A loop glutamate, flanked by two glycines, is the most distinctive residue of this site on a family 16 glycosyl hydrolase from Flavobacteriaceae. The binder is a nanobody, with residues numbered sequentially rather than by an antibody scheme. All structures and binding effects here are computed, and none has been measured.

Target sequence: MKHYKQLLIASIIIITFSYCSENSEIKEEEEEEETTYAAVAPFYPIDFEIMGFGSDWVWNIFENGKNNTLEIADNPDTSGINSSAKVAKFTALKAGEMYAGCETKHGEGIGSFRFDSTNSIVKILVYKTSISDVALKFAEYAAPGQGAEAQPPVKVANTKINEWEELTFDLSGSIGKGATLIIDQIIIFPDWTSRTSDTIIYFDNITFGSN

Starting nanobody: QVQLVETGGGLVQPGGSLRLSCTASGFTVDERRMRWVRQAPGKGLEWLSGIDWGDGYTTYADSVKGRFTISRDNAKNTLYLQMNSLQPDDTAVYFCAAKRYVEIDGFYVPLPFAYWGQGTQVTVSS

A model of the two together, with the target as the first chain:
Amino acid sequence: MKHYKQLLIASIIIITFSYCSENSEIKEEEEEEETTYAAVAPFYPIDFEIMGFGSDWVWNIFENGKNNTLEIADNPDTSGINSSAKVAKFTALKAGEMYAGCETKHGEGIGSFRFDSTNSIVKILVYKTSISDVALKFAEYAAPGQGAEAQPPVKVANTKINEWEELTFDLSGSIGKGATLIIDQIIIFPDWTSRTSDTIIYFDNITFGSN
Amino acid sequence: QVQLVETGGGLVQPGGSLRLSCTASGFTVDERRMRWVRQAPGKGLEWLSGIDWGDGYTTYADSVKGRFTISRDNAKNTLYLQMNSLQPDDTAVYFCAAKRYVEIDGFYVPLPFAYWGQGTQVTVSS
Repeated sequence: MKHYKQLLIASIIIITFSYCSENSEIKEEEEEEETTYAAVAPFYPIDFEIMGFGSDWVWNIFENGKNNTLEIADNPDTSGINSSAKVAKFTALKAGEMYAGCETKHGEGIGSFRFDSTNSIVKILVYKTSISDVALKFAEYAAPGQGAEAQPPVKVANTKINEWEELTFDLSGSIGKGATLIIDQIIIFPDWTSRTSDTIIYFDNITFGSN
Repeated sequence: QVQLVETGGGLVQPGGSLRLSCTASGFTVDERRMRWVRQAPGKGLEWLSGIDWGDGYTTYADSVKGRFTISRDNAKNTLYLQMNSLQPDDTAVYFCAAKRYVEIDGFYVPLPFAYWGQGTQVTVSS
């Protein structure tokens, strides 16, 4: 239970030292909480609702032909398992790479977290018009020129079209690996395939949990 | 204690302009993500624009892109929304909001509830 505090406390102390008179600004270790908090992950769904998470974050679209912003749209189908009002909409262009996707700005929005056995099962609702892999990747910030390290993306194909489907991603293989201890970015590849036309993918309700 | 106060609303003719202000206390406007949201009569909340802490990167909803401009003045601790080319369907109560977060074991954890102002009424009619 106390294992998670060691990494976090060290990071805080390092940050504090960079701007202050270091001897007087060292935070007393006795101020750290005695309660161990399980691995910190987004405890709330990324649901793209105005009062929720995701809709007002900075999302950068990459490798998609032209640079587009992630659209927050009305739900195309509220009759099934997803009755939410707002959802994310990604238009995967024919001209885009097969791995075109979107990512959050580091730190802002999603905050920072690490995976453990309590939060390494990631679920997402998708609404797609064709079958292809959806992939999720999680990354740490790296200084310019250092190359951000991240574990490989995890891929799960949808099995339904023209309806909402929950996909489950097992990130337990990333626990304790390099570039997974202070994650501050989610990366989503909604349609990992070669395309003959532009394809619209909706997604919603990204959650972190355990089996 | 965090407080946000919106001002600058009022009655304006179609095609007109207004600038809304949101004065913050209890924090500085450049240390949190700030945003503007509106609620038209009989409708739900609509996100309009946001500005990131630090680098001040701005984002806009498609419905207002090109007409509205978010900005901040750190010396006055004030967030602004410049609204141009106003139309009757821009009639709404306008709110500013600041992101809430906590630090848990050195991690930054965002919370679902923002700090909100009381709102300011904008009415666009002939």

## Mutant 1: P112V

What happens when valine replaces P112 in the nanobody's CDR3?

Prediction: The mutant scores below the starting design, which remains the current lead. Neither can be placed reliably on the target, so contacts cannot explain the difference.

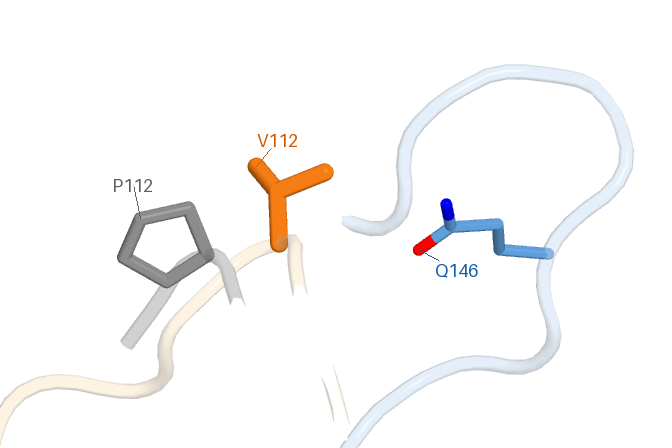
Overlay of P112V with target Q146, showing the old side chain in gray, the new in orange and the target in blue. Throughout, dashed lines are the polar contacts of just the one model drawn; the text counts only contacts that most of the models share.

## Mutant 2: R33A

How does the nanobody fare with R33 in CDR1 trimmed to alanine?

Prediction: R33A is predicted to improve binding greatly, and this mutant becomes the current lead. The nanobody now takes a defined position, with its A33 resting against target E108. Arginine could in principle pair with that glutamate, so its bulk was probably the obstacle.

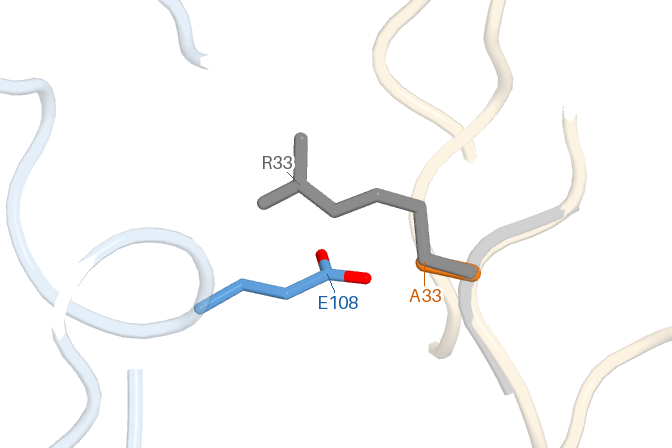
Overlay of R33A with target E108.

## Mutant 3: D52K

With R33A carried forward, what does reversing the charge of D52 in CDR2 do?

Prediction: D52K scores far below the current lead. The aspartate forms a salt bridge with target K105 and lies against the like-charged E108, whereas the mutant has no reliable placement. Lysine may be too long for this spot, or be repelled by K105.

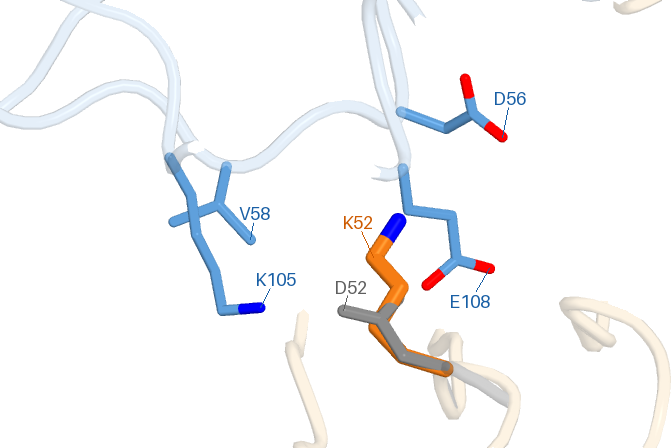
Overlay of D52K with target D56, V58, K105 and E108.

## Mutant 4: L111Y

What if L111 in CDR3 becomes an aromatic tyrosine?

Prediction: The edit is predicted to impair binding severely. Leucine only grazes target F53, yet with tyrosine the complex becomes uncertain. So light a contact does not explain the loss.

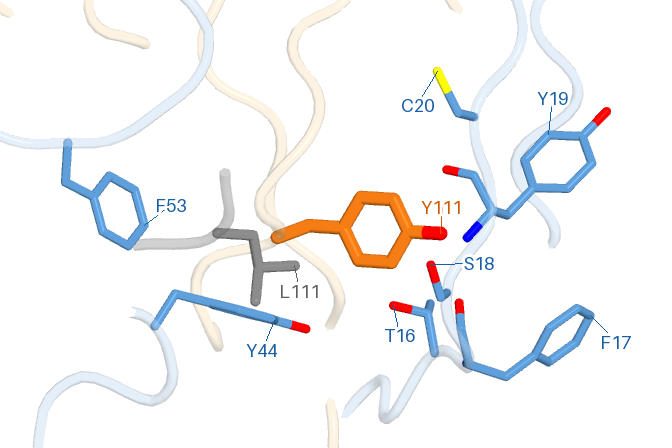
Overlay of L111Y with target residues including F17, Y44 and F53.

## Mutant 5: L111E

How does a negatively charged glutamate do at the same position?

Prediction: It scores far below the current lead. Leucine's light touch on target F53 gives way to an unresolved binding mode. A charge may be poorly suited to such nonpolar surroundings.

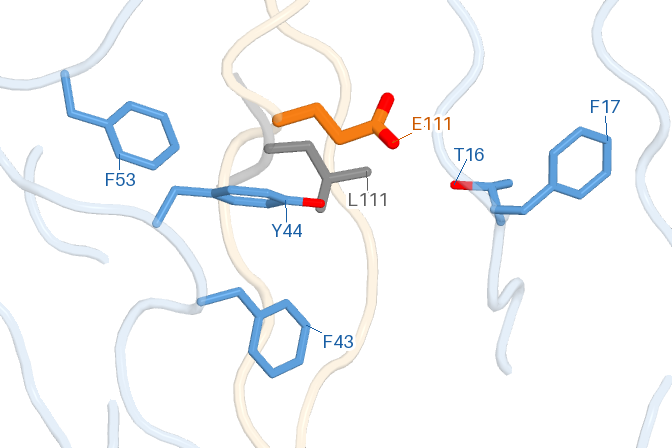
Overlay of L111E with target residues including F43, Y44 and F53.

## Mutant 6: L111I

And what of isoleucine, an isomer of the leucine at nanobody position 111?

Prediction: L111I is predicted to impair binding sharply, and leucine stays. Although size and hydrophobicity are preserved, no dependable complex emerges. Together, the three replacements suggest that leucine's exact shape matters, perhaps more for the conformation of CDR3 than for its brush with target F53.

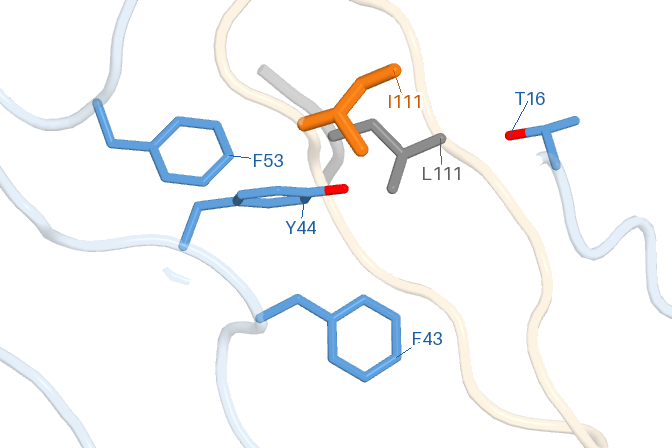
Overlay of L111I with target T16, F43, Y44 and F53.

## Mutant 7: V109L

What comes of lengthening V109 in CDR3 to leucine?

Prediction: This mutant scores far below the current lead. Valine nestles against target V40 and F43, while the leucine version cannot be positioned with confidence. Both are hydrophobic, so the patch probably favors valine's compact shape.

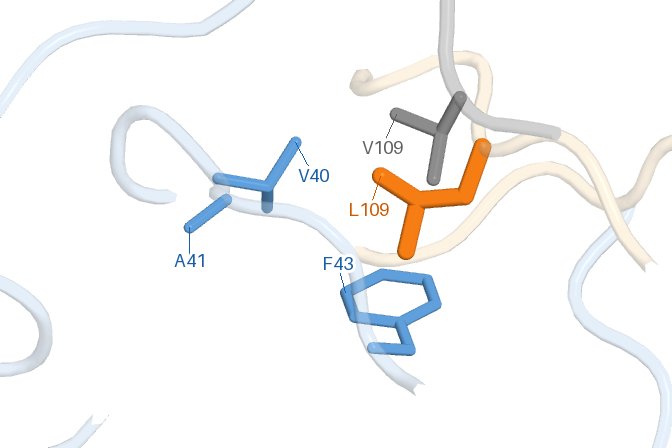
Overlay of V109L with target V40, A41 and F43.

## Mutant 8: A33S

What does adding a hydroxyl to A33 in CDR1 change?

Prediction: A33S scores about level with the current lead, so alanine is kept. Serine hydrogen bonds to target E108, which alanine simply rests against. The nanobody also shifts: its W53 gains a hydrogen bond to E108 and its I104 meets target A39, while its D105 and F107 leave target Y37 and A39, respectively. These gains and losses may cancel.

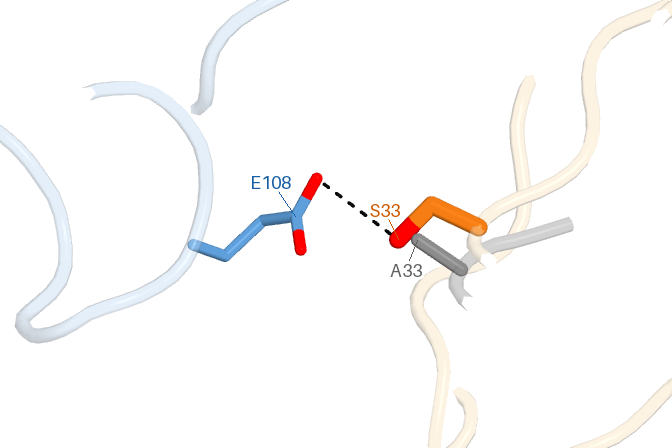
Close-up of A33S with target E108.

## Mutant 9: R35H

How does histidine compare with arginine at position 35 in CDR1?

Prediction: R35H is predicted to impair binding greatly. Arginine lies against target D56 and forms a salt bridge with it, but the mutant has no clear docking position. Histidine, shorter and mostly neutral, probably cannot reproduce that pairing.

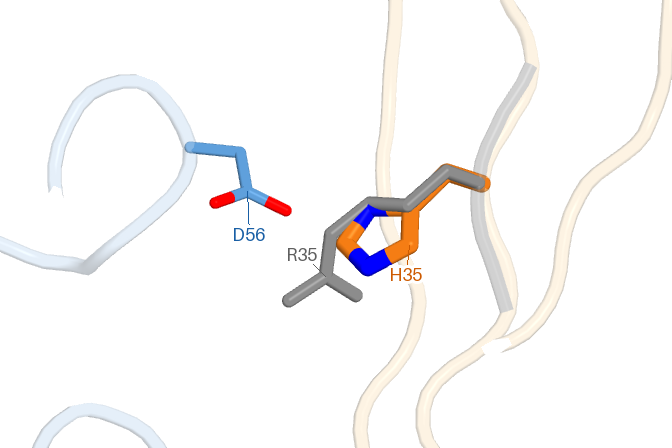
Overlay of R35H with target D56.

## Mutant 10: P112L

What follows when leucine takes the place of P112 in CDR3?

Prediction: The result scores far below the current lead. Proline sits against target Y44 and F53, and with leucine the arrangement becomes uncertain. Proline fits well against aromatic rings and restrains the backbone, which may be why neither leucine nor, earlier, valine matches it.

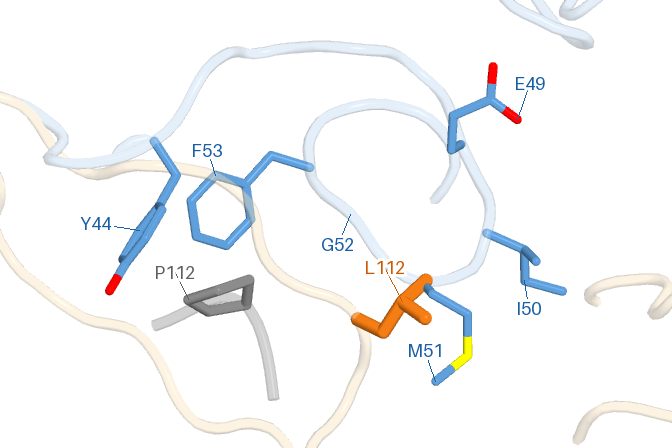
Overlay of P112L with target residues including Y44, I50, M51 and F53.

## Mutant 11: Y57H

What is the effect of exchanging Y57 in CDR2 for histidine?

Prediction: The exchange is predicted to impair binding heavily. Tyrosine touches target V58 and K105, whereas histidine keeps only V58. The nanobody shifts, and its D105 loses contact with target Y37. The smaller, more polar ring may cover this surface less well.

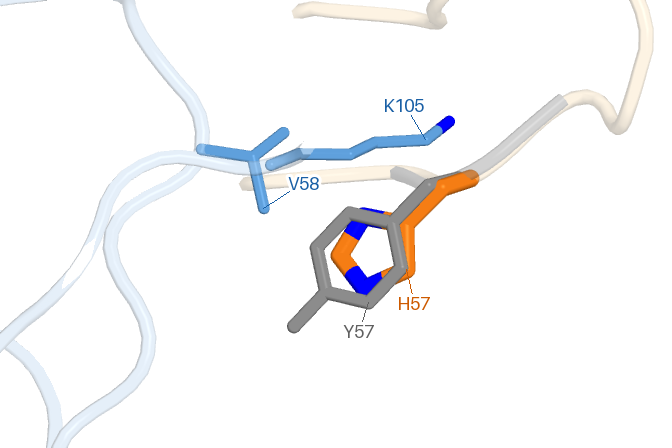
Overlay of Y57H with target V58 and K105.

## Mutant 12: Y101F

What happens if Y101 in CDR3 is stripped of its hydroxyl?

Prediction: Y101F scores far below the current lead, and its placement is unreliable. The tyrosine has no consistent target contact in the current lead, so those contacts leave the result unexplained.

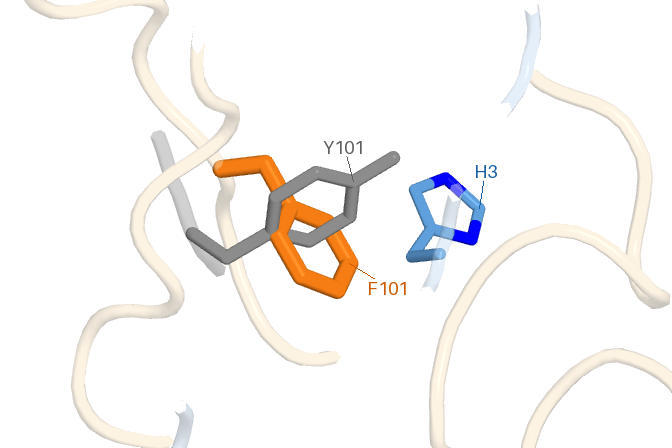
Overlay of Y101F with target H3.

## Mutant 13: D52S

How does a neutral serine fare in place of D52 in CDR2?

Prediction: D52S is predicted to improve binding, and it joins R33A in the current lead. Aspartate pairs with target K105 but holds a negative charge beside target E108. Serine instead hydrogen bonds to E108, and the nanobody shifts, its Y57 losing contact with K105. Turning repulsion into a hydrogen bond seems to outweigh both lost contacts.

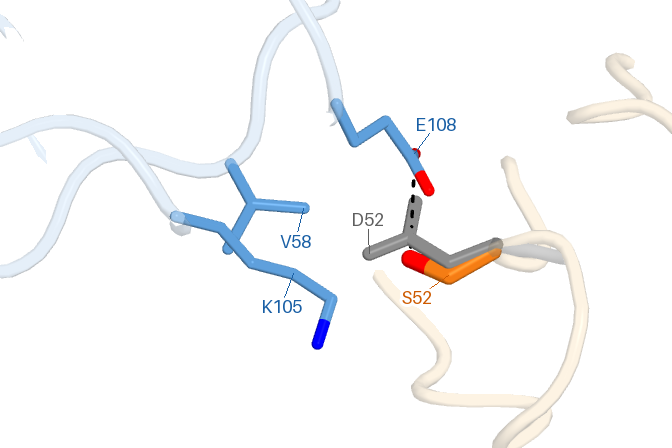
Overlay of D52S with target V58, K105 and E108.

## Mutant 14: G106Y

Building on R33A/D52S, what does tyrosine do in place of G106 in CDR3?

Prediction: It scores far below the current lead. Glycine just skims target H3, and the mutant settles into no convincing complex. There may be little room for a ring here.

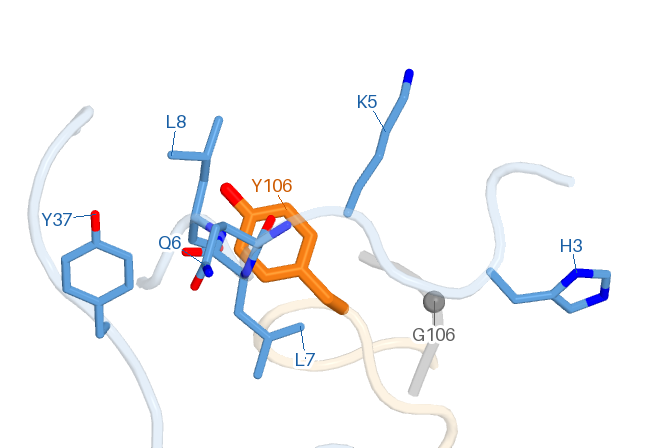
Overlay of G106Y with target residues including H3, K5, L7 and Y37.

## Mutant 15: G106I

What about an aliphatic isoleucine at that position?

Prediction: This edit, too, is predicted to impair binding severely, leaving the binding mode undefined. Glycine's faint contact with target H3 hardly accounts for either loss. The loop may need its small size or backbone freedom.

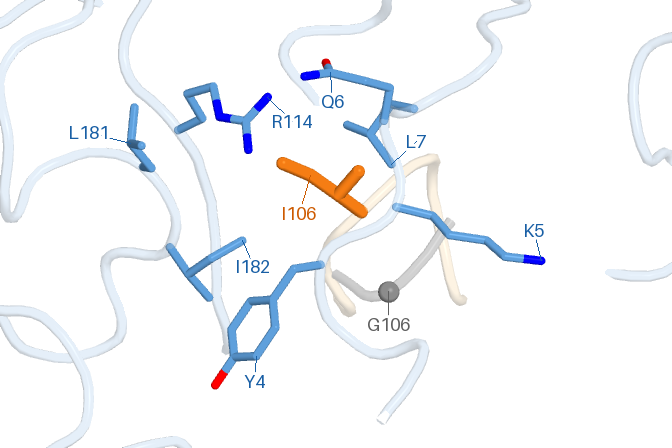
Overlay of G106I with target residues including K5, L7, R114 and I182.

## Mutant 16: D105L

How does the nanobody respond when D105 in CDR3 becomes leucine?

Prediction: D105L scores far below the current lead and is set aside. Aspartate lies against target K5, while the mutant lacks a trustworthy placement. An acidic side chain plausibly suits that lysine better, although no salt bridge is modelled.

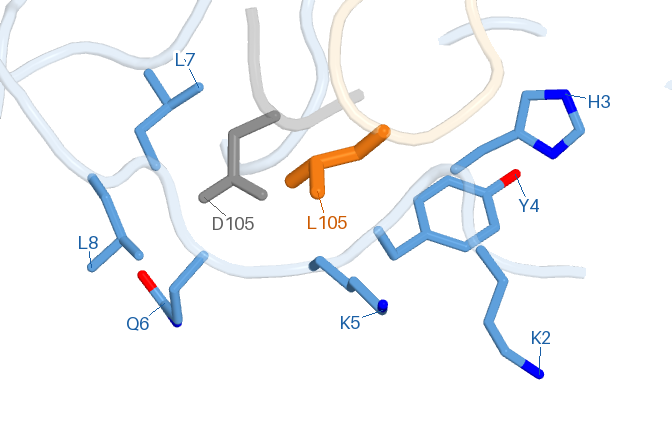
Overlay of D105L with target residues K2 through L8.

## Which design ranks highest?

The R33A/D52S nanobody is the best of the series. It scores far above the starting design, and its interface is predicted with moderate confidence.

Final nanobody: QVQLVETGGGLVQPGGSLRLSCTASGFTVDERAMRWVRQAPGKGLEWLSGISWGDGYTTYADSVKGRFTISRDNAKNTLYLQMNSLQPDDTAVYFCAAKRYVEIDGFYVPLPFAYWGQGTQVTVSS

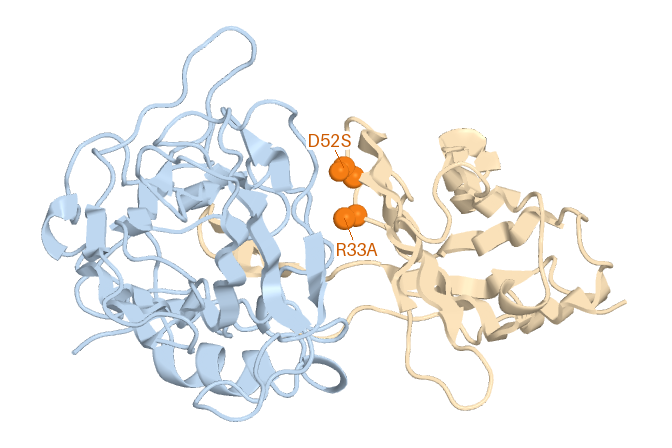
The whole final complex, with the target in pale blue, the nanobody in pale orange and the R33A/D52S side chains as orange spheres.

## What does this target want from a binder?

Around target E108, the predictions favor small, neutral nanobody residues: alanine or serine at 33 and serine at 52, beside a backbone hydrogen bond from W53. Complementary charges surround them. Nanobody R35 forms salt bridges with target D56 and E108, nanobody K99 with target D56, and nanobody D55 with target K105. Tyrosine is preferred at 57, against target V58, and at 101, which in the final model hydrogen bonds to the backbone of target G109.

CDR3 supplies closely fitted nonpolar contacts, with V109 on target V40 and F43, and P112 on target Y44 and F53. Its F107 and P110 add packing, its Y108 pairs backbones with target S112, and framework L45 and W116 meet target I50 and M51, though these five nanobody positions were not varied.

The predictions disfavor long, positive side chains at nanobody positions 33 and 52, histidine at 35 or 57, leucine at 105 and bulk at 106. They also favor keeping Y101, V109, L111 and P112, since even edits as conservative as Y101F, V109L and L111I greatly weaken predicted binding.